The target was an acyl carrier protein from Actinomycetes, or possibly one domain of it, from a family that carries growing acyl chains during biosynthesis. Its binding site combined exposed hydrophobic side chains, a threonine-serine pair where a loop entered a helix, and several arginines.

Target sequence: MTQSTGTLSPLADLPATEVAEAVEALVVEEVKRALLMGDEDLPLDSNFFELGLTSLRLMNIRRGLEERLVLDIDTTVLFNSPTIEQLVDHLTGRLTAGQQAR

Starting minibinder, 93 residues: MSPRERRERRLSAAFMRVELLFALKYEAIQRALERGRASERLPREARAVLREAEETLRASAGEPTPEFRRARRILRRNMREFRETLRELARAI

The predicted pose of the binder on its target:
């Protein structure tokens, strides 16, 4: 296999910086959808509960991201990475693991 | 740490615990809906989480801070959404 991620993601061939940018866009879109927001700015370093999300809405975000990234995301990830920045870092690391020595 | 600070930490931990339990039981319910089958324990366990949420709301009722008011508001909404999910499970099985 050309990658060690265990998934075949549409982002797999991109450089890590482009992966992070694409992941951030997807995460922001899913969070805005769950909050019923338009184009308002969304603080990337605020805890999901401070943004007004519920645990059930977090699970809907998780499932939406699984579908769009073609990636299994454990139920607890959003509690262990509870901000957009942290979640993006986690997912980017998952998607680029074959490209990084971490 | 003061007794008040200790009580506030216990309440905050209780809110977080219940939110995690909702997430875990929601996922179990979604798997059951996908399979068309659930263990007999799942509805009972889900109702137990709702009771723990009610106890957490009750225990926090005297805490007037914006943090606890927000936590109660989020928990109440989560409870309503979770009850809807439970009704969906009951209709499907």
């Amino acid at each position: 296999m050309t990658q060690s991620t265990g998934t075949l993601s549409p982002l797999a061939d991109l450089p890590a910086t482009e992966v992070a940018e694409a992941v951030e866009a997807l995460v922001v879109e899913e969070v805005k959808r769950a909050l019923l927001m338009g184009d308002e700015d969304l603080p990337l370093d605020s805890n999901f509960f401070e943004l007004g999300l519920t645990s059930l809405r977090l699970m809907n975000i998780r499932r939406g991201l699984e579908e769009r990234l073609v990636l299994d995301i454990d139920t607890t990830v959003l509690f262990n990475s509870p901000t957009i920045e942290q979640l993006v870092d986690h997912l980017t690391g998952r998607l680029t693991a074959g490209q990084q020595a971490r | 740490m003061s007794p008040r600070e200790r009580r506030e930490r216990r309440l905050s931990a209780a809110f977080m615990r219940v939110e995690l339990l909702f997430a875990l039981k929601y996922e179990a319910i979604q798997r059951a809906l996908e399979r068309g089958r659930a263990s007999e324990r799942l509805p009972r366990e889900a109702r137990a989480v709702l009771r723990e949420a009610e106890e957490t709301l009750r225990a926090s009722a005297g805490e007037p801070t914006p943090e606890f008011r927000r936590a109660r508001r989020i928990l109440r909404r989560n409870m309503r959404e979770f009850r809807e999910t439970l009704r969906e499970l009951a209709r499907a099985i």

All structures and binding effects described here were computed, and none was measured.

On the binder's first helix, Met16, Leu20, Ala23 and Tyr26 covered target Phe49, Phe79, Met59 and Leu56. Binder Glu19 hydrogen-bonded to target Ser55, while binder Glu27 and Glu34 paired with target arginines. The third helix lay across target Thr54. Each step mutated the current lead, the best binder so far.

## Step 1: Glu19→Lys and Leu20→Asp

Modeling suggested that Glu19→Lys with Leu20→Asp greatly loosened binding relative to the starting design. Glu19 had touched target Phe49 and Phe79 besides bonding to Ser55, and Leu20 had rested on that same Phe79. The variant could not be placed reliably and was dropped. Either the charge reversal or a carboxylate beside an aromatic ring could have been responsible.

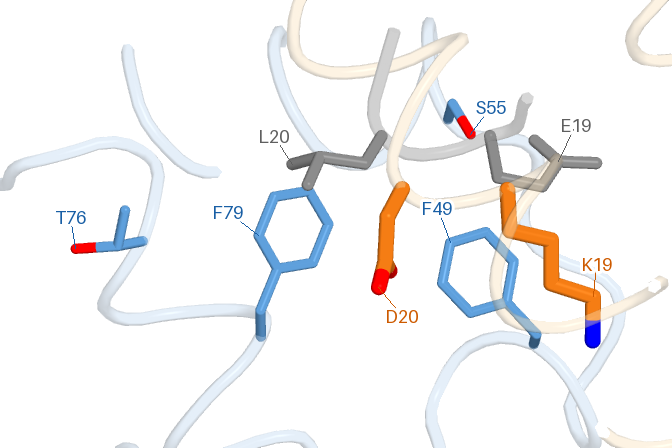
Glu19→Lys and Leu20→Asp, with old side chains in gray, new ones in orange, and target Phe49, Ser55, Thr76 and Phe79 in blue. Throughout, dashed lines are the polar contacts of just the one model drawn; the text counts only contacts that most of the models share.

## Step 2: Leu20→Phe and Ile74→Val

Leu20→Phe with Ile74→Val was predicted to come out far ahead of the starting design. Phe20 kept the contact with target Phe79 and also reached Thr75 and Thr76. On the third helix, Val74 met target Gly52 in place of Phe49 and Thr54, and binder Phe82 left target Leu56. Broader coverage by the ring may have helped, although the two effects were not separated. Both mutations entered the current lead.

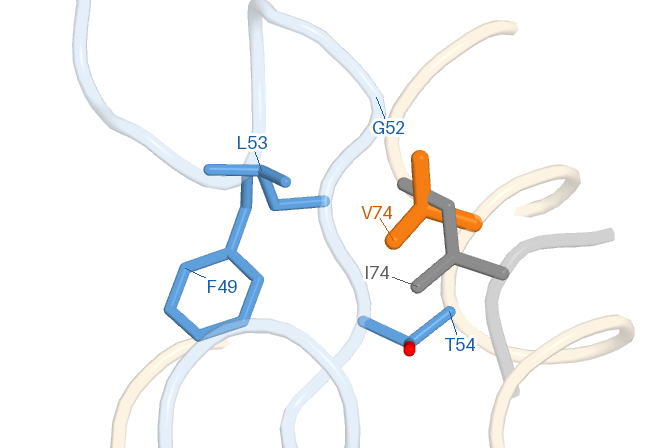
Ile74→Val beside target Phe49, Gly52, Leu53 and Thr54.

## Step 3: Glu81→Met

The expected result of Glu81→Met was a large loss of binding against the current lead. From the third helix, Glu81 had hydrogen-bonded to target Thr54, touched Leu56 and formed a salt bridge with Arg57. No dependable complex emerged with methionine, probably because it could replace neither polar interaction. Glu81 stayed.

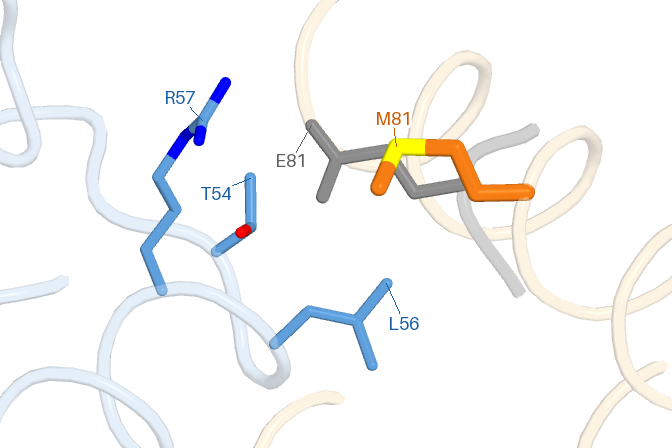
Glu81→Met near target Thr54, Leu56 and Arg57.

## Step 4: Val74→Ala and Glu81→Leu

The variant carrying Val74→Ala and Glu81→Leu was compared with the current lead, and its predicted binding was far worse. Alanine offered less surface toward target Gly52, and leucine had no carboxylate for target Thr54 and Arg57. With no trustworthy arrangement to inspect, the cost could not be divided between them. Neither was kept.

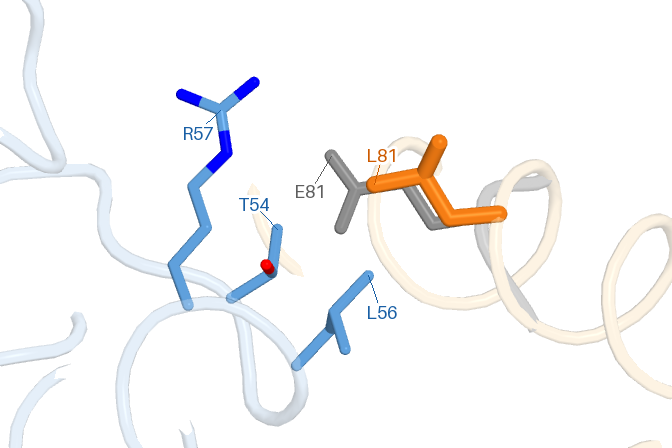
Glu81→Leu laid onto the earlier design's pose, with target Thr54, Leu56 and Arg57.

## Step 5: Tyr26→Arg

Against the current lead, Tyr26→Arg lost heavily on computed binding. The tyrosine had lain against target Ser55 and Leu56, whereas the variant found no convincing position. A flexible cation was plausibly a poor cover for that leucine, especially with target Arg57 nearby. Tyr26 remained.

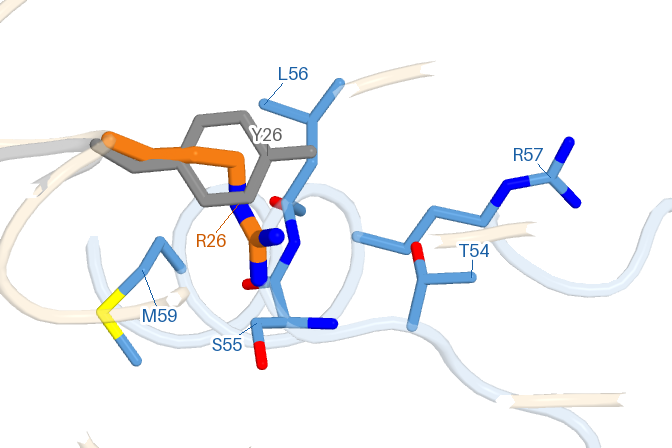
Tyr26→Arg overlaid on the earlier design's pose, with target Ser55, Leu56, Arg57 and Met59.

## Step 6: Phe20→Ser and Glu81→Met

On this prediction, Phe20→Ser with Glu81→Met made binding much weaker than the current lead's. Serine removed the ring that had spanned target Thr75, Thr76 and Phe79, and the binder's placement became uncertain. Because Glu81→Met had been very costly alone, this discarded pair revealed little about serine itself.

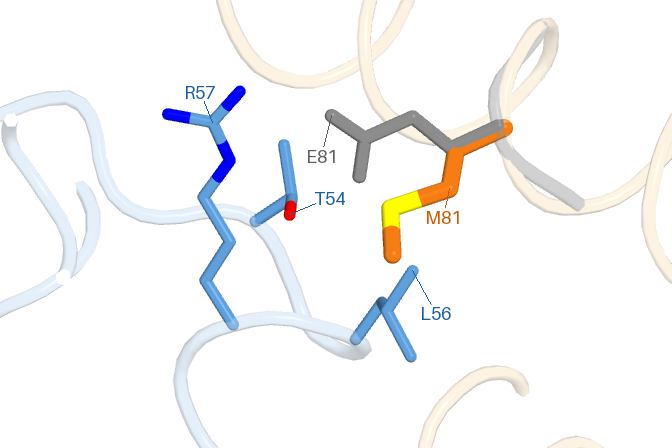
Glu81→Met superimposed on the earlier design's pose, with target Thr54, Leu56 and Arg57.

## Step 7: Glu27→Ile

Modeling indicated that Glu27→Ile sharply loosened binding versus the current lead. On the first helix, Glu27 had leaned on target Met59 and formed salt bridges with Arg62 and Arg63. Isoleucine gave no reliable complex and was rejected, suggesting that hydrophobic bulk could not substitute for charge pairing here.

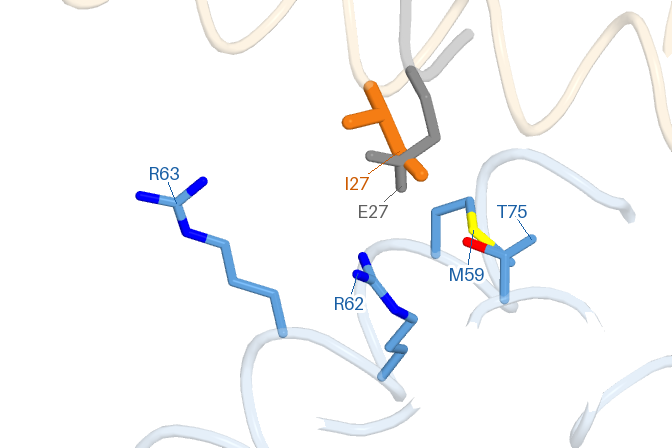
Glu27→Ile among target Met59, Arg62, Arg63 and Thr75.

## Step 8: Asn78→Asp

Asn78→Asp was expected to come out behind the current lead. Like asparagine, aspartate at this third-helix position touched target Thr54 and Ser55 and hydrogen-bonded to the serine, and it even added a bond to that residue's backbone. The contacts therefore did not explain the decline, though stripping water from a charged group may have been costly. The lead was unchanged.

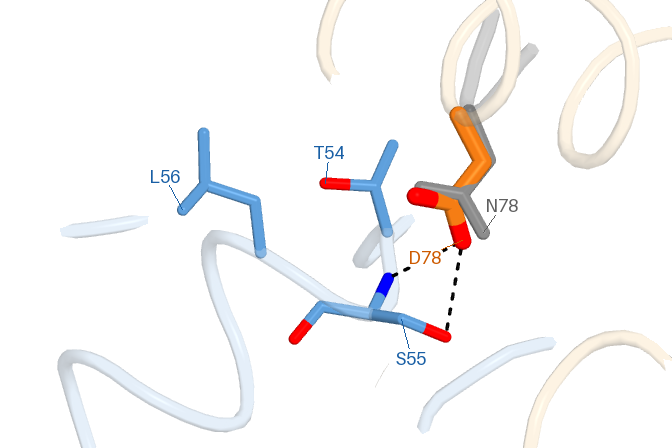
Asn78→Asp next to target Thr54, Ser55 and Leu56.

## Step 9: Phe20→Ile

When the current lead took on Phe20→Ile, the computed result was a large loss of binding. Isoleucine still met target Phe79 but missed Thr75 and Thr76. Binder Val74 also left target Gly52, while binder Phe82 regained target Leu56. A side chain branching so near the backbone may have fitted this surface poorly, and Phe20 was retained.

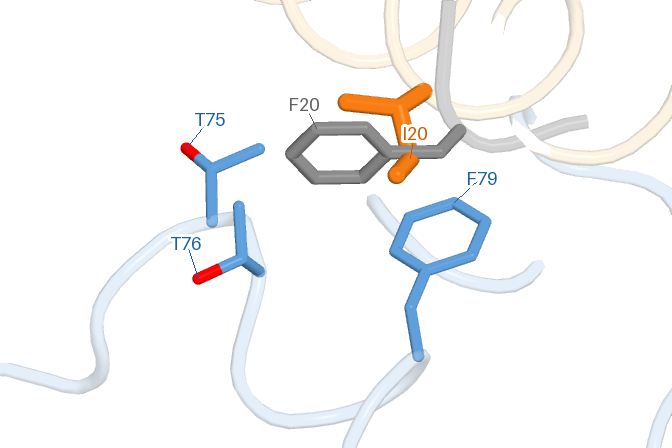
Phe20→Ile facing target Thr75, Thr76 and Phe79.

## Step 10: Leu24→Asn and Glu27→Asp

Set against the current lead, Leu24→Asn with Glu27→Asp was judged far worse in modeled binding. Leu24 had sat against target Thr75, which asparagine only grazed. The shorter Asp27 kept the salt bridge to target Arg62 and hydrogen-bonded to Thr75, but lost Met59 and Arg63. Reach may have mattered as well as charge, although neither mutation was isolated. Both were dropped.

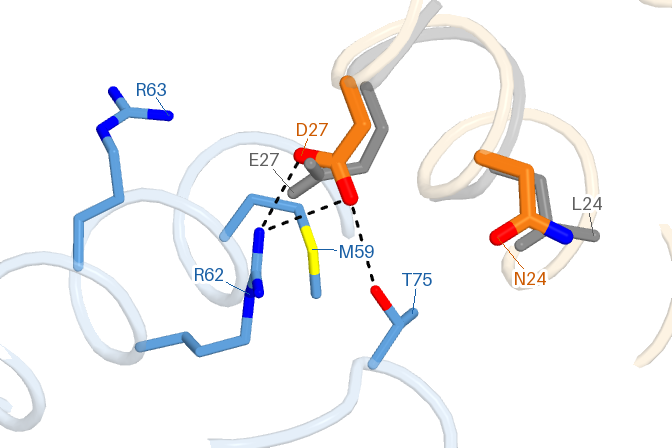
Leu24→Asn and Glu27→Asp with target Met59, Arg62, Arg63 and Thr75.

## Step 11: Glu19→Arg and Glu27→Gln

Against the current lead, Glu19→Arg with Glu27→Gln lost by a wide margin on predicted binding. The glutamates had engaged target Ser55, Arg62 and Arg63. The binder now sat differently, with Arg19 pairing with target Glu18 and Gln27 just brushing target Leu11. The shift toward positive charge probably suited the original arginine-bearing site poorly, and the variant was set aside.

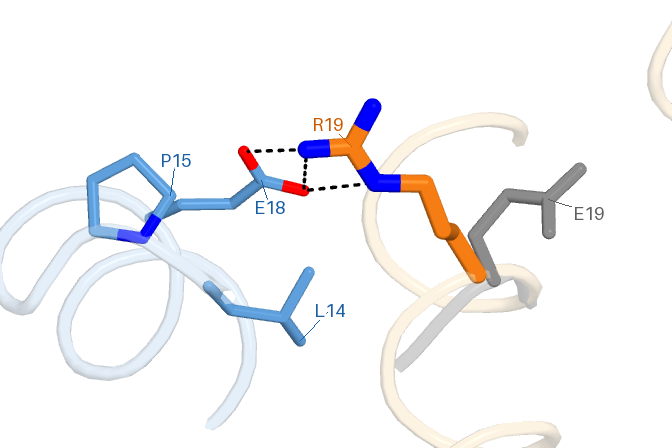
Glu19→Arg, with the old binder laid onto the new pose, near target Leu14, Pro15 and Glu18.

## Step 12: Asn78→Thr

On this prediction, Asn78→Thr made binding stronger than the current lead's. Threonine stayed against target Thr54 but gave up the hydrogen bond to Ser55. New packing appeared elsewhere: binder Glu19, Tyr26 and Phe82 against target Ser55, Asn60 and Leu56, respectively. The compact side chain may have let both helices settle better, outweighing the lost bond. Thr78 joined Phe20 and Val74 in the current lead.

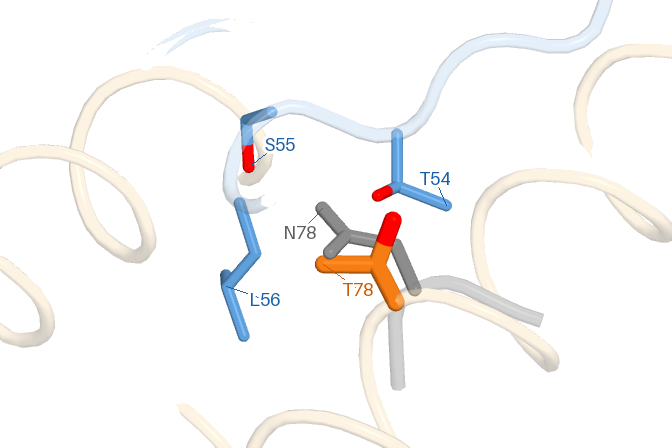
Asn78→Thr next to target Thr54, Ser55 and Leu56.

## Step 13: Ala23→His and Tyr26→Val

The modeled complex suggested that Ala23→His with Tyr26→Val greatly loosened binding versus the current lead. Histidine kept alanine's contacts with target Met59 and Phe79, adding Leu58, Thr75 and a bond to the Ser55 backbone. Valine, however, lost tyrosine's hydrogen bond to target Asn60, and binder Glu27 lost target Met59 and Arg63. The new contacts may have displaced more useful ones. Neither mutation was carried forward.

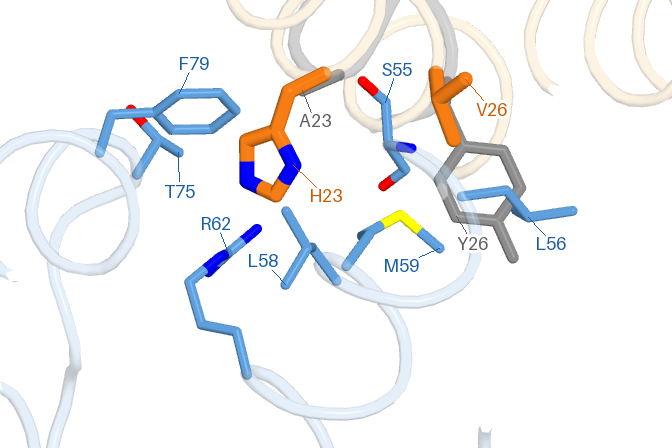
Ala23→His and Tyr26→Val amid target Ser55, Leu56, Leu58, Met59, Thr75 and Phe79.

## Step 14: Ala23→Tyr and Glu81→Tyr

Ala23→Tyr with Glu81→Tyr was predicted to finish far behind the current lead. No credible complex was obtained, and the lead stood. One ring may have crowded alanine's place against target Met59 and Phe79, while the other removed the charge that had paired with target Arg57.

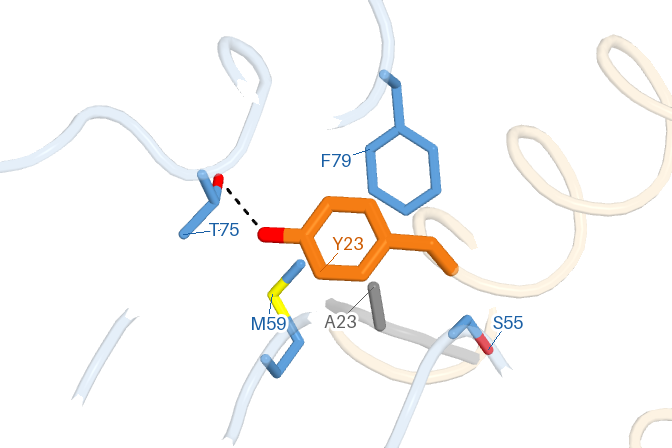
Ala23→Tyr near target Ser55, Met59, Thr75 and Phe79.

## Step 15: Leu24→Gln and Glu81→Trp

Giving the current lead Leu24→Gln and Glu81→Trp brought a large loss of computed binding. Gln24 let go of target Thr75 and found no lasting partner. Trp81 lay against target Leu56 and Arg57, but without glutamate's hydrogen bond or salt bridge, and binder Glu34 separated from target Arg63. The aromatic packing apparently could not repay these combined losses, and the pair was discarded.

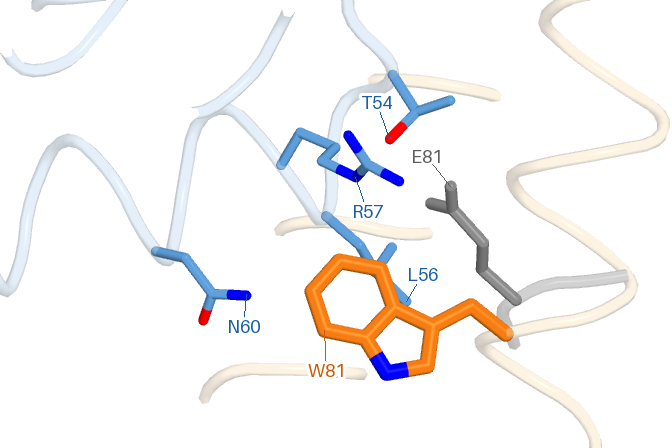
Glu81→Trp beside target Thr54, Leu56, Arg57 and Asn60.

## Step 16: Glu19→Asn and Phe20→Leu

The variant with Glu19→Asn and Phe20→Leu was judged about equal to the current lead in predicted binding. Asn19 still touched target Phe49 and kept a backbone hydrogen bond to Ser55, though glutamate's other bonds there vanished. Leu20 held target Phe79 but not Thr76. The thinner contacts did not explain the tie, which suggested that neither Glu19 nor Phe20 was indispensable in this setting. The lead was not replaced.

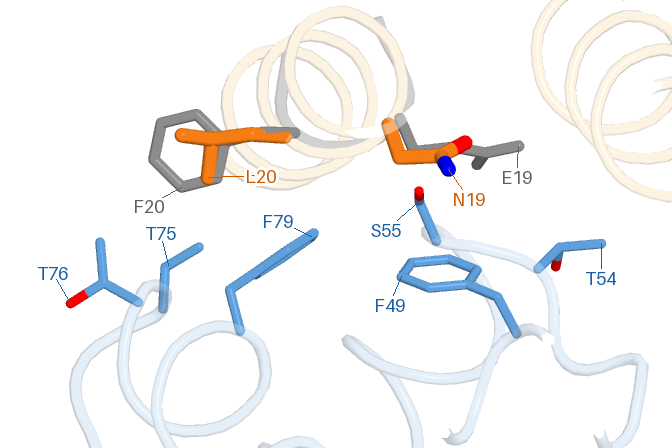
Glu19→Asn and Phe20→Leu with target Phe49, Ser55, Thr76 and Phe79.

## The resulting design

The best design came from step 12. It carried Leu20→Phe, Ile74→Val and Asn78→Thr, and was predicted to bind far better than the start, through a confidently modeled interface.

Final sequence: MSPRERRERRLSAAFMRVEFLFALKYEAIQRALERGRASERLPREARAVLREAEETLRASAGEPTPEFRRARRVLRRTMREFRETLRELARAI

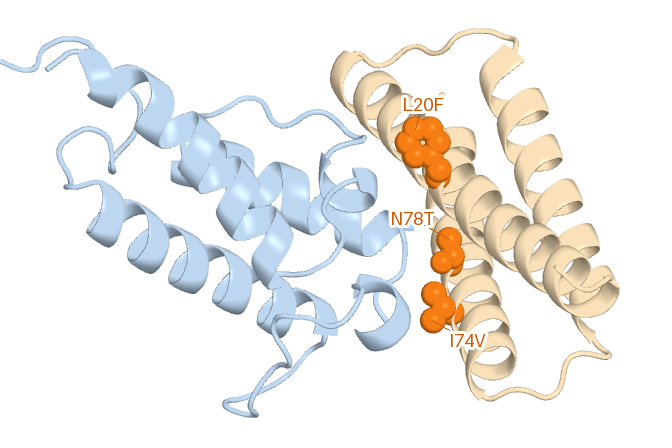
The whole final complex, with the target in pale blue, the binder in pale orange and the side chains that differ from the start as orange spheres.

On the binder's first helix, the predictions favored hydrophobic cover for target Phe49, Met59, Thr75 and Phe79, supplied by Met16, Phe20, a small Ala23 and Leu24. Single mutations supported phenylalanine over isoleucine at 20, tyrosine at 26 against target Leu56, and glutamate at 27 facing target Arg62 and Arg63. Leucine at 20 was tolerated alongside asparagine at 19. On the third helix, the predictions favored a compact, neutral threonine at 78 and a glutamate at 81 for target Thr54 and Arg57.

The clearest things to avoid were hydrophobic replacements for binder Glu27 or Glu81, arginine at 26 and aspartate at 78. Paired mutations also argued, less directly, against positive charge at 19, polar residues at 20 or 24, and bulky rings at 23.